Biochemist: The target is the 60S ribosome subunit biogenesis protein NIP7 homolog from Strongyloidoidea: MRPLTEQEGILVFSRLKKYIGESLANLLEREDGKYVFRYHNNRVFYATDVLMKAAMNIERKQVLSFGTCVGKFTGSGKFYLKITALNIIAPLAKHKVWLKDKSDIQFTMGNNVLKSHITRMTDGIEVNDGVVVFSRDNIPLGFGICQKSTTAARDAPPTSLIVLRYADIGEYIRCENEIIQ

The starting minibinder is: MSRRRRRRFRISARQLRGRLGFLLGEFADTYGFPFGAEFEREAEQAFKELLKEAKKEYGDKEYTRDEALKIALKFLLLFRKLVQRFRQEAERRR

Here is the predicted structure of the unmutated complex.
Amino acid sequence: MRPLTEQEGILVFSRLKKYIGESLANLLEREDGKYVFRYHNNRVFYATDVLMKAAMNIERKQVLSFGTCVGKFTGSGKFYLKITALNIIAPLAKHKVWLKDKSDIQFTMGNNVLKSHITRMTDGIEVNDGVVVFSRDNIPLGFGICQKSTTAARDAPPTSLIVLRYADIGEYIRCENEIIQ
Amino acid sequence: MSRRRRRRFRISARQLRGRLGFLLGEFADTYGFPFGAEFEREAEQAFKELLKEAKKEYGDKEYTRDEALKIALKFLLLFRKLVQRFRQEAERRR
Repeated sequence: MRPLTEQEGILVFSRLKKYIGESLANLLEREDGKYVFRYHNNRVFYATDVLMKAAMNIERKQVLSFGTCVGKFTGSGKFYLKITALNIIAPLAKHKVWLKDKSDIQFTMGNNVLKSHITRMTDGIEVNDGVVVFSRDNIPLGFGICQKSTTAARDAPPTSLIVLRYADIGEYIRCENEIIQ
Repeated sequence: MSRRRRRRFRISARQLRGRLGFLLGEFADTYGFPFGAEFEREAEQAFKELLKEAKKEYGDKEYTRDEALKIALKFLLLFRKLVQRFRQEAERRR
């Protein structure tokens, strides 16, 4: 595993900023020096407490090559987040959408979010903002790109597309080979 | 050769439990709660009760993708409530 190049860092941080905005500094400017981004085999890993994990479990150093995967680079050199980034971005999410009961399962089946699925949205979402999608009980379910502002969504018809799904926790069940391997 | 690439999704209760264990590990890292024996017993009991309901609703079989997702989401909601209760008790005792 190696550090990111400058260009790799720009791509990774641009994607993260889309979901966590100014809170990106909380990942980069941690004063304890406990957090690193590492490149391995077209994937990017974020270790949140390497020293603590090393002190508690020597085998965890070997797991750093598989750690918390933020995302991966494509063959064309673009970077995209994988569902495994959800635990990193959900606590810091700038923009959130909460789903009604029963609509949460539709999202975890790989479907987009329609107006009729939504119980609440944070104020100030704009078109093309990254949003984290939550159950009504505030369980993070995945993330995507908002297709309407918060204001526009209020008046949208029930069938209007509000969030274009990018990743969801159902991938752990459906796409195990891509996630686990 | 390509005809052997059957992609029909079917999952046993045992396999589903394993995948839910992976998700629970990620939640534990996020929420920082202790895994004690009492918590594990209650989580296991909740899963068993959920599987009884699933047998009643879907039958005694391997689950389809949609069935497994529904079971998984219900369990995640129950698990979150259990974590919250155990956290509240831990704070009271400390």

Structural biologist: Every structure and every effect on binding here comes from a prediction, and none is measured.

Biochemist: What does R19K/F22Y do in the binder's first helix?

Structural biologist: R19 lies against target I173, hydrogen bonds to its backbone and forms a salt bridge with target E176, while F22 rests on target Y172. The calculation has no preference between this variant and the start, which stays. The binder sits differently, with K19 against target I179 and Y22 making no consistent contact, so a similar result conceals a different arrangement.

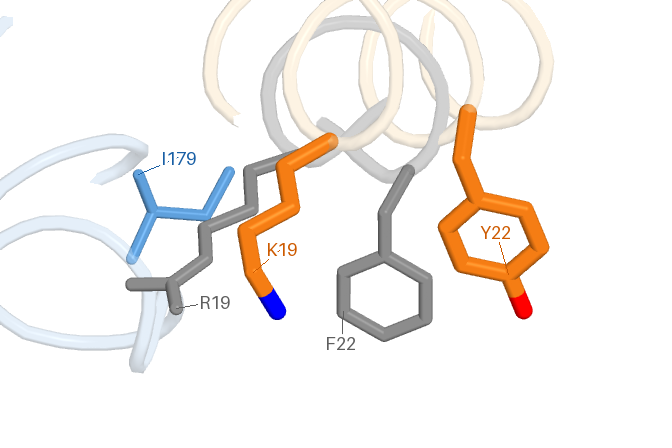
R19K/F22Y near target I179, with old side chains gray, new ones orange and target residues blue. Only one of the repeated predictions is pictured each time, with dashes for its possible hydrogen bonds; some don't hold up in repeat predictions, and the text doesn't count them.

Biochemist: And L16R/L77S?

Structural biologist: L16, in helix 1, grazes target I173, and L77, in helix 3, contacts target D137 and I139. The pair is disfavored by the calculation. The binder can no longer be placed reliably. Replacing two leucines with polar residues may weaken the hydrophobic contact, but I can't separate their effects.

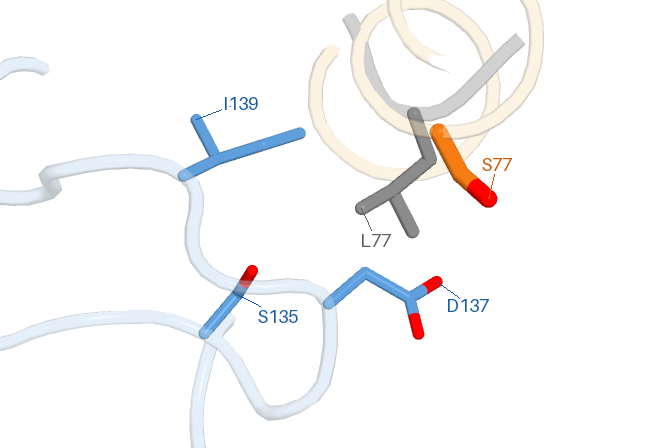
L77S with target S135, D137 and I139.

Biochemist: How about F9Y/R19F?

Structural biologist: F9 reaches target I173 from a loop, and R19 has its links to target I173 and E176. The calculation disfavors this variant. Its placement is too uncertain to read contacts from. Phenylalanine cannot make arginine's polar bonds, although the hydroxyl added at binder position 9 could also be responsible.

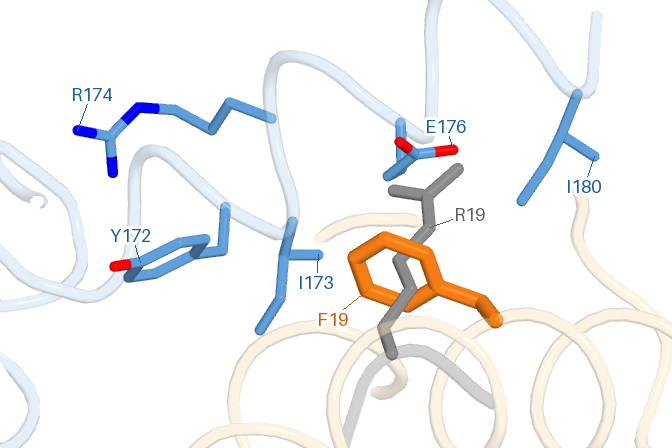
R19F with target Y172, I173, R174, E176 and I180.

Biochemist: What happens with R19L/F27W?

Structural biologist: This replaces the same arginine along with F27, which lies on target P140 from helix 1. It is disfavored relative to the start. No dependable binding geometry emerges. Both variants with a hydrophobic residue 19 fare poorly, suggesting that charge helps there, but each carries a second mutation.

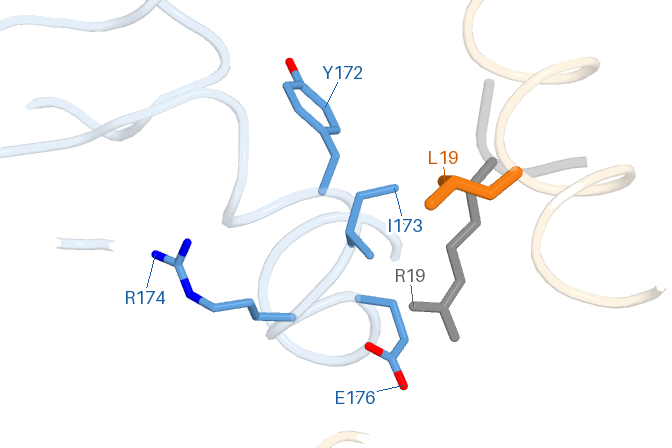
R19L with target Y172, I173, R174 and E176.

Biochemist: And R19K alone?

Structural biologist: This isolates the arginine that engages target I173 and E176. The calculation is indifferent, so R19 stays. Lysine keeps the salt bridge but not the backbone hydrogen bond; the binder shifts, and its E26 loses a hydrogen bond to target Y172. A positive charge seems sufficient here, even without those bonds.

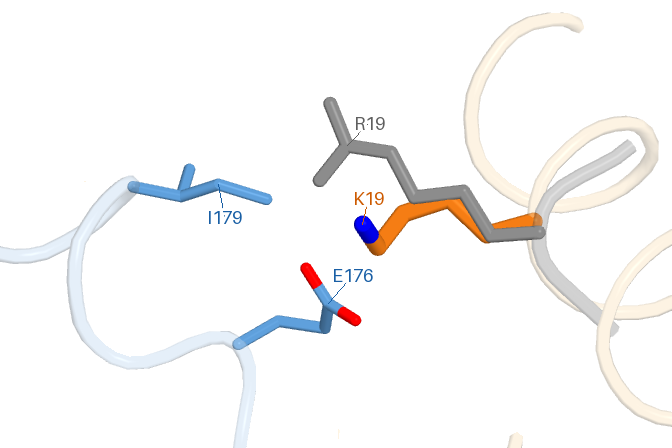
R19K with target E176 and I179.

Biochemist: What about F35P?

Structural biologist: F35 sits in a binder loop and has no persistent contact with the target. Proline is favored by the calculation, making this the best design so far. P35 has no such contact either, but binder L16 now settles against target I173, and binder L73 against target T108. Proline restricts the backbone, so it may help position the helices indirectly.

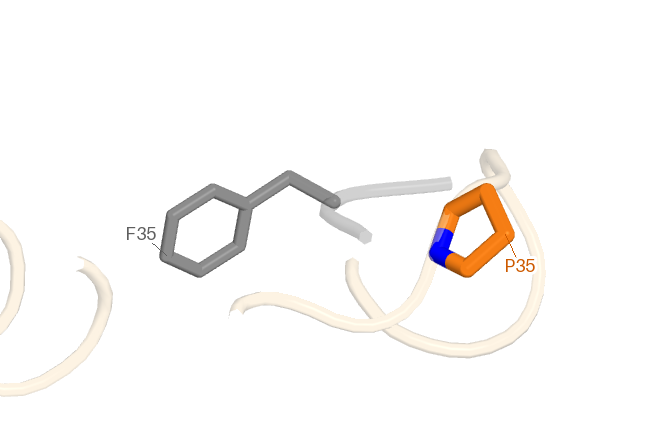
F35P, with no target residue near enough to be drawn.

Biochemist: With P35 in place, what does L76R do?

Structural biologist: L76, in helix 3, lies against target I139. The calculation strongly disfavors arginine here. The complex no longer has a well-defined arrangement. Since this is a single mutation, the position clearly matters in the prediction, probably because a long, charged side chain is hard to accommodate against a hydrophobic surface.

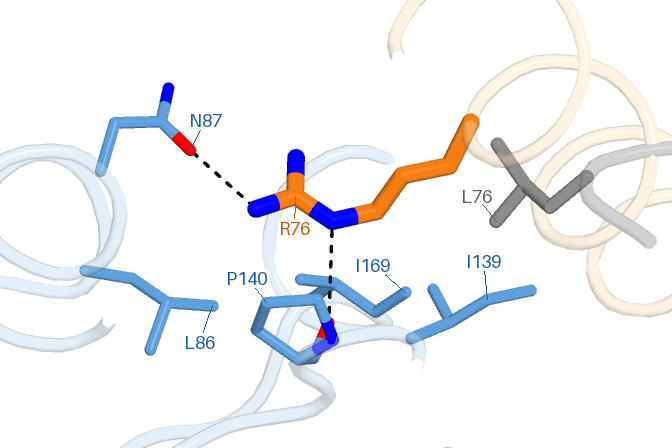
L76R with target L86, N87, I139, P140 and I169.

Biochemist: And F9L/R65K?

Structural biologist: In the best design so far, F9 touches target I173 and R174, and R65, in helix 3, also touches R174. Together the mutations are disfavored. Neither new residue holds a contact, and binder L16, L73 and L77 lose target I173, D104 and D137, respectively. Smaller side chains may fail to support this end of the interface, though either mutation could be the cause.

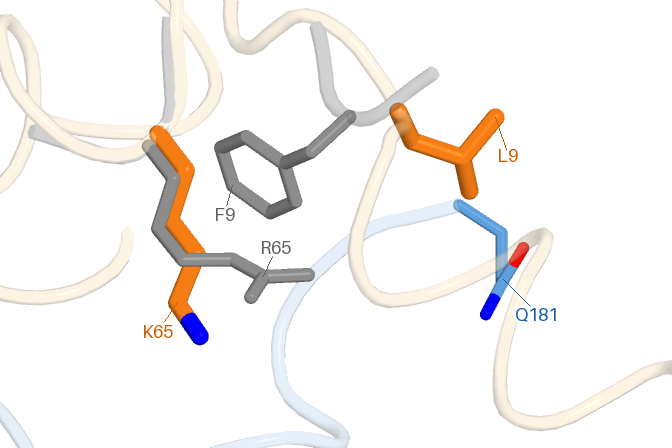
F9L/R65K with target Q181.

Biochemist: How does L23M fare?

Structural biologist: L23, in helix 1, rests on target Y172. Methionine is neither favored nor disfavored, and leucine stays. M23 meets the same tyrosine, so a flexible hydrophobic side chain of similar size appears to serve equally well.

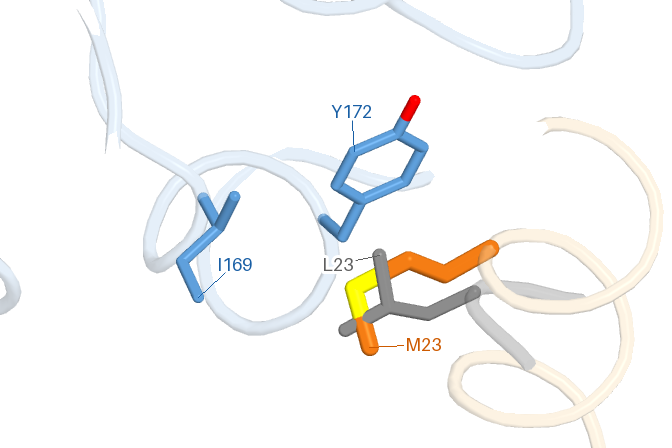
L23M with target I169 and Y172.

Biochemist: What about its neighbor, with F22I?

Structural biologist: F22 also leans on target Y172. The calculation finds little difference, so phenylalanine is retained. I22 preserves the contact, which suggests that it needs no aromatic ring.

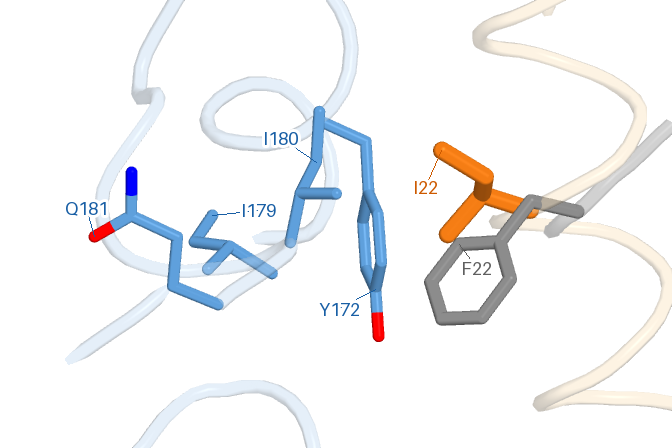
F22I with target Y172, I179, I180 and Q181.

Biochemist: And Y31V?

Structural biologist: Y31, in helix 1, only brushes the target loop at N138, I139 and P140. Valine is disfavored by the calculation. It makes no lasting contact, and binder L16 loses target I173. The tyrosine's reach may help seat the helix more than its light contacts imply; valine's poorer fit to helical backbones could also contribute.

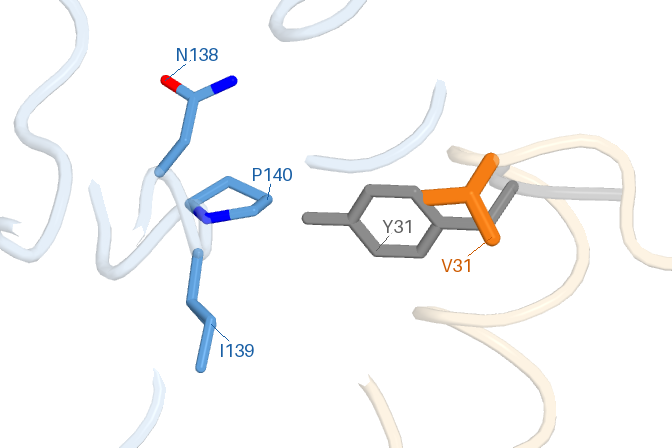
Y31V with target N138, I139 and P140.

Biochemist: What does L16V/E26L do?

Structural biologist: L16 contacts target I173. E26, in helix 1, lies against target Y172 and hydrogen bonds to target N87, partly through backbone. The calculation disfavors the combination. V16 falls out of contact, and L26 touches N87 without those bonds. Binder L23 gains target I169, but binder L69 and L73 both lose target T108. Shorter reach at 16 and lost polarity at 26 are both plausible causes.

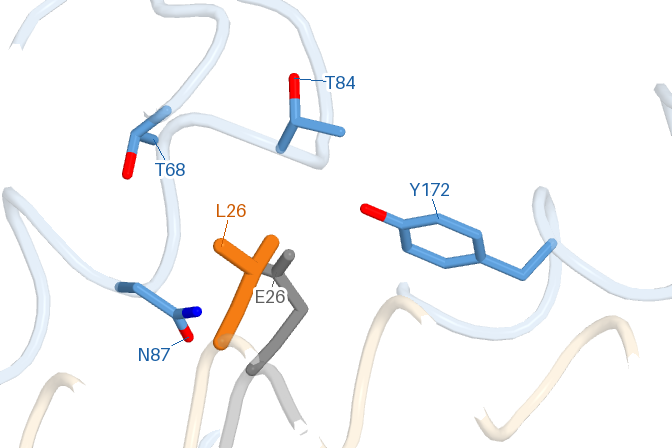
E26L with target T68, T84, N87 and Y172.

Biochemist: How about R65L?

Structural biologist: Binder R65 lies against target R174, two positive side chains together. Leucine is strongly favored by the calculation, and this becomes the best design so far. L65 keeps the R174 contact and adds target M109, although binder L73 loses target T108. Leucine probably suits both the methionine and the hydrocarbon stem of the target's arginine, while removing charge repulsion. The earlier lysine would have kept that repulsion.

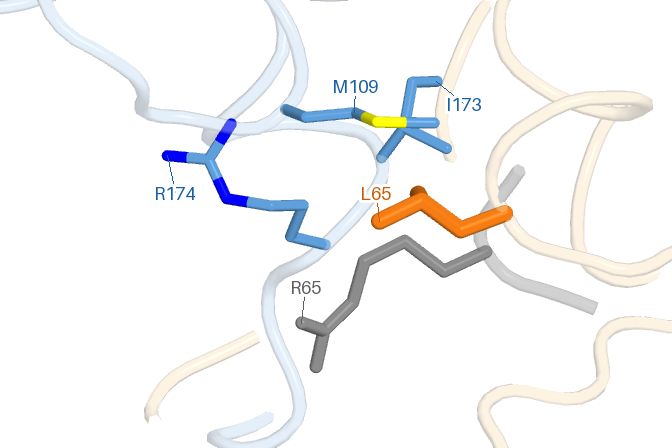
R65L with target M109, I173 and R174.

Biochemist: Now carrying P35 and L65, what about K70E/L73E?

Structural biologist: Both are in helix 3, where K70 touches target I105 and L73 touches target D104 and I105. This variant is heavily disfavored. The glutamates keep those neighbors, but E73 brings a negative charge close to D104, and binder L65 loses target M109. Repulsion and the loss of a hydrophobic partner for I105 are likely reasons, although the charge reversal at 70 may share the blame.

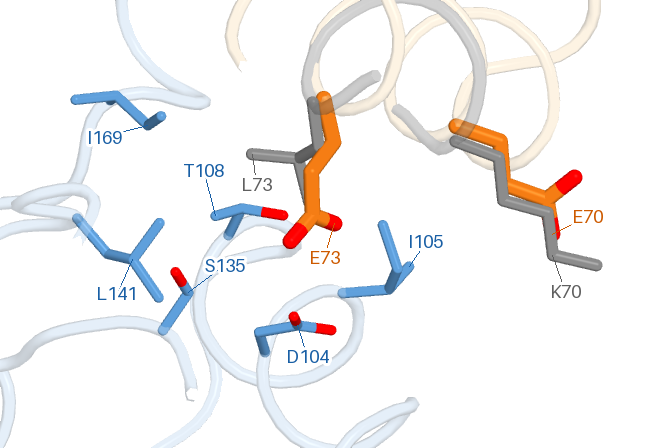
K70E/L73E with target D104, I105, T108, S135, L141 and I169.

Biochemist: And F9Q/L23V?

Structural biologist: F9 lies on target I173, while L23 now spans target I169 and Y172. The calculation disfavors this by a wide margin. Q9 only skims target R174, and V23 keeps Y172 but loses I169. Both mutations give up hydrophobic contact, which may explain the drop. Every variant that replaces F9 is disfavored, but none changes it alone.

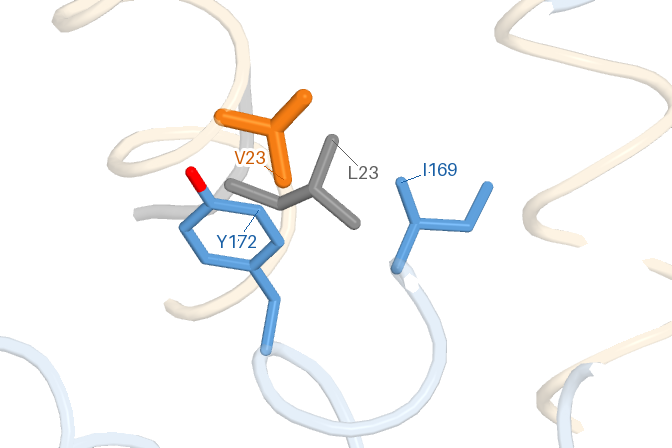
L23V with target I169 and Y172.

Biochemist: What happens with F27Q/D66E?

Structural biologist: At this stage F27 rests against target N87, and D66, in helix 3, against target M109. The pair is favored by the calculation and becomes the best design so far. Q27 hydrogen bonds to target Y172 and to the backbone of target I83 and N87, and also touches target L86. E66 makes only glancing contact with target I105 and M109.

Nearby, binder E26 gains a hydrogen bond to Y172, binder A28 a backbone hydrogen bond to N87, and binder D29 a salt bridge with target R30, while binder T30 no longer presses against N87. Glutamine's amide can both donate and accept hydrogen bonds, which plausibly suits this site, but no variant separates its effect from that of D66E.

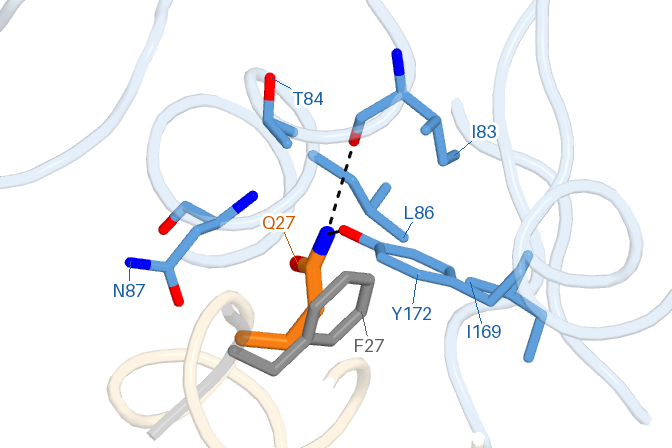
F27Q with target I83, T84, L86, N87, I169 and Y172.

Biochemist: With those two added, what about L23M/E26N?

Structural biologist: L23 and E26 both contact target Y172, and E26 hydrogen bonds to it. The calculation disfavors this variant. Both new residues still touch the tyrosine, and N26 adds target T84 and a backbone hydrogen bond to target N87. However, the bond from 26 to Y172 is gone, and binder Q27 loses target L86 and both its bonds to the target backbone. L23M alone was neutral in an earlier design, so I suspect the shorter asparagine disturbs this network.

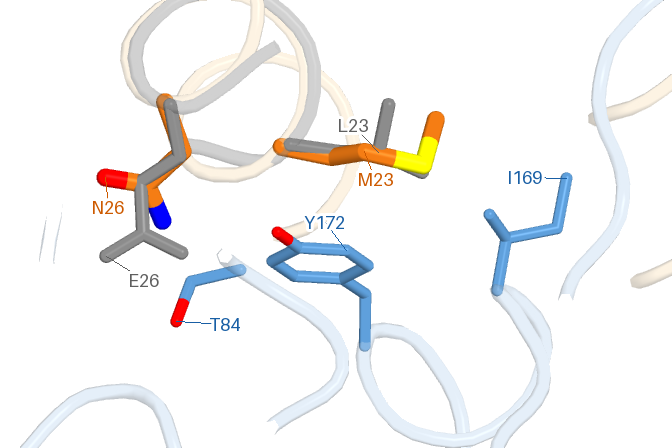
L23M/E26N with target T84, I169 and Y172.

Biochemist: Which design comes out best overall?

Structural biologist: The one carrying F27Q/F35P/R65L/D66E. It is strongly favored over the start and has a confidently predicted interface. Its sequence is: MSRRRRRRFRISARQLRGRLGFLLGEQADTYGFPPGAEFEREAEQAFKELLKEAKKEYGDKEYTLEEALKIALKFLLLFRKLVQRFRQEAERRR

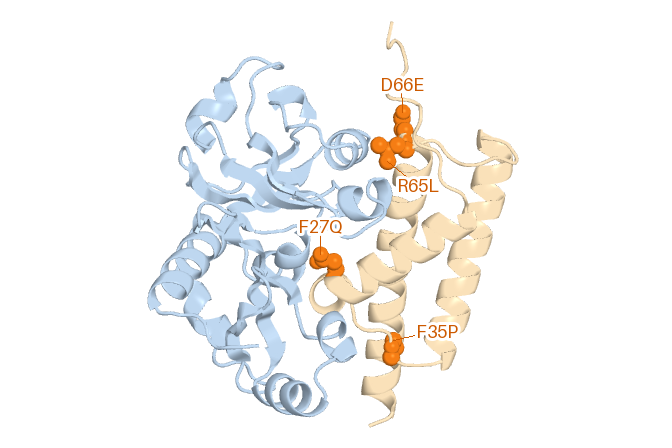
The final complex, with the target pale blue, the binder pale orange and side chains that differ from the start as orange spheres.

Biochemist: So what does this target want from a binder?

Structural biologist: The predictions favor hydrophobic coverage of the target's helices, bordered by polar bonds. Binder F9, L16 and L20 gather around target I173, while F22 and L23 cover target Y172 and tolerate isoleucine and methionine, respectively. In helix 3, leucines at 65, 69 and 73 cover target I105, T108, M109 and R174, and those at 76 and 77 meet target I139. Leucine at 65 gives the clearest single gain.

On the polar side, the predictions favor a positive residue at binder position 19 near target E176, and E26 and Q27 bonding around target N87 and Y172. Binder D29 pairs with target R30, and binder R80 bonds to the backbone of target D137 and N138, though neither is varied. Tyrosine at 31 does better than valine beside target P140, and proline at 35 helps from outside the interface.

The clearest things to avoid are arginine at binder position 76 or 65. With less certainty, since the evidence comes from paired mutations, the predictions also argue against acidic residues facing target D104 and I105, hydrophobic residues at 19, shorter replacements for E26, and trimming the hydrophobic side chains that reach target I169 and I173.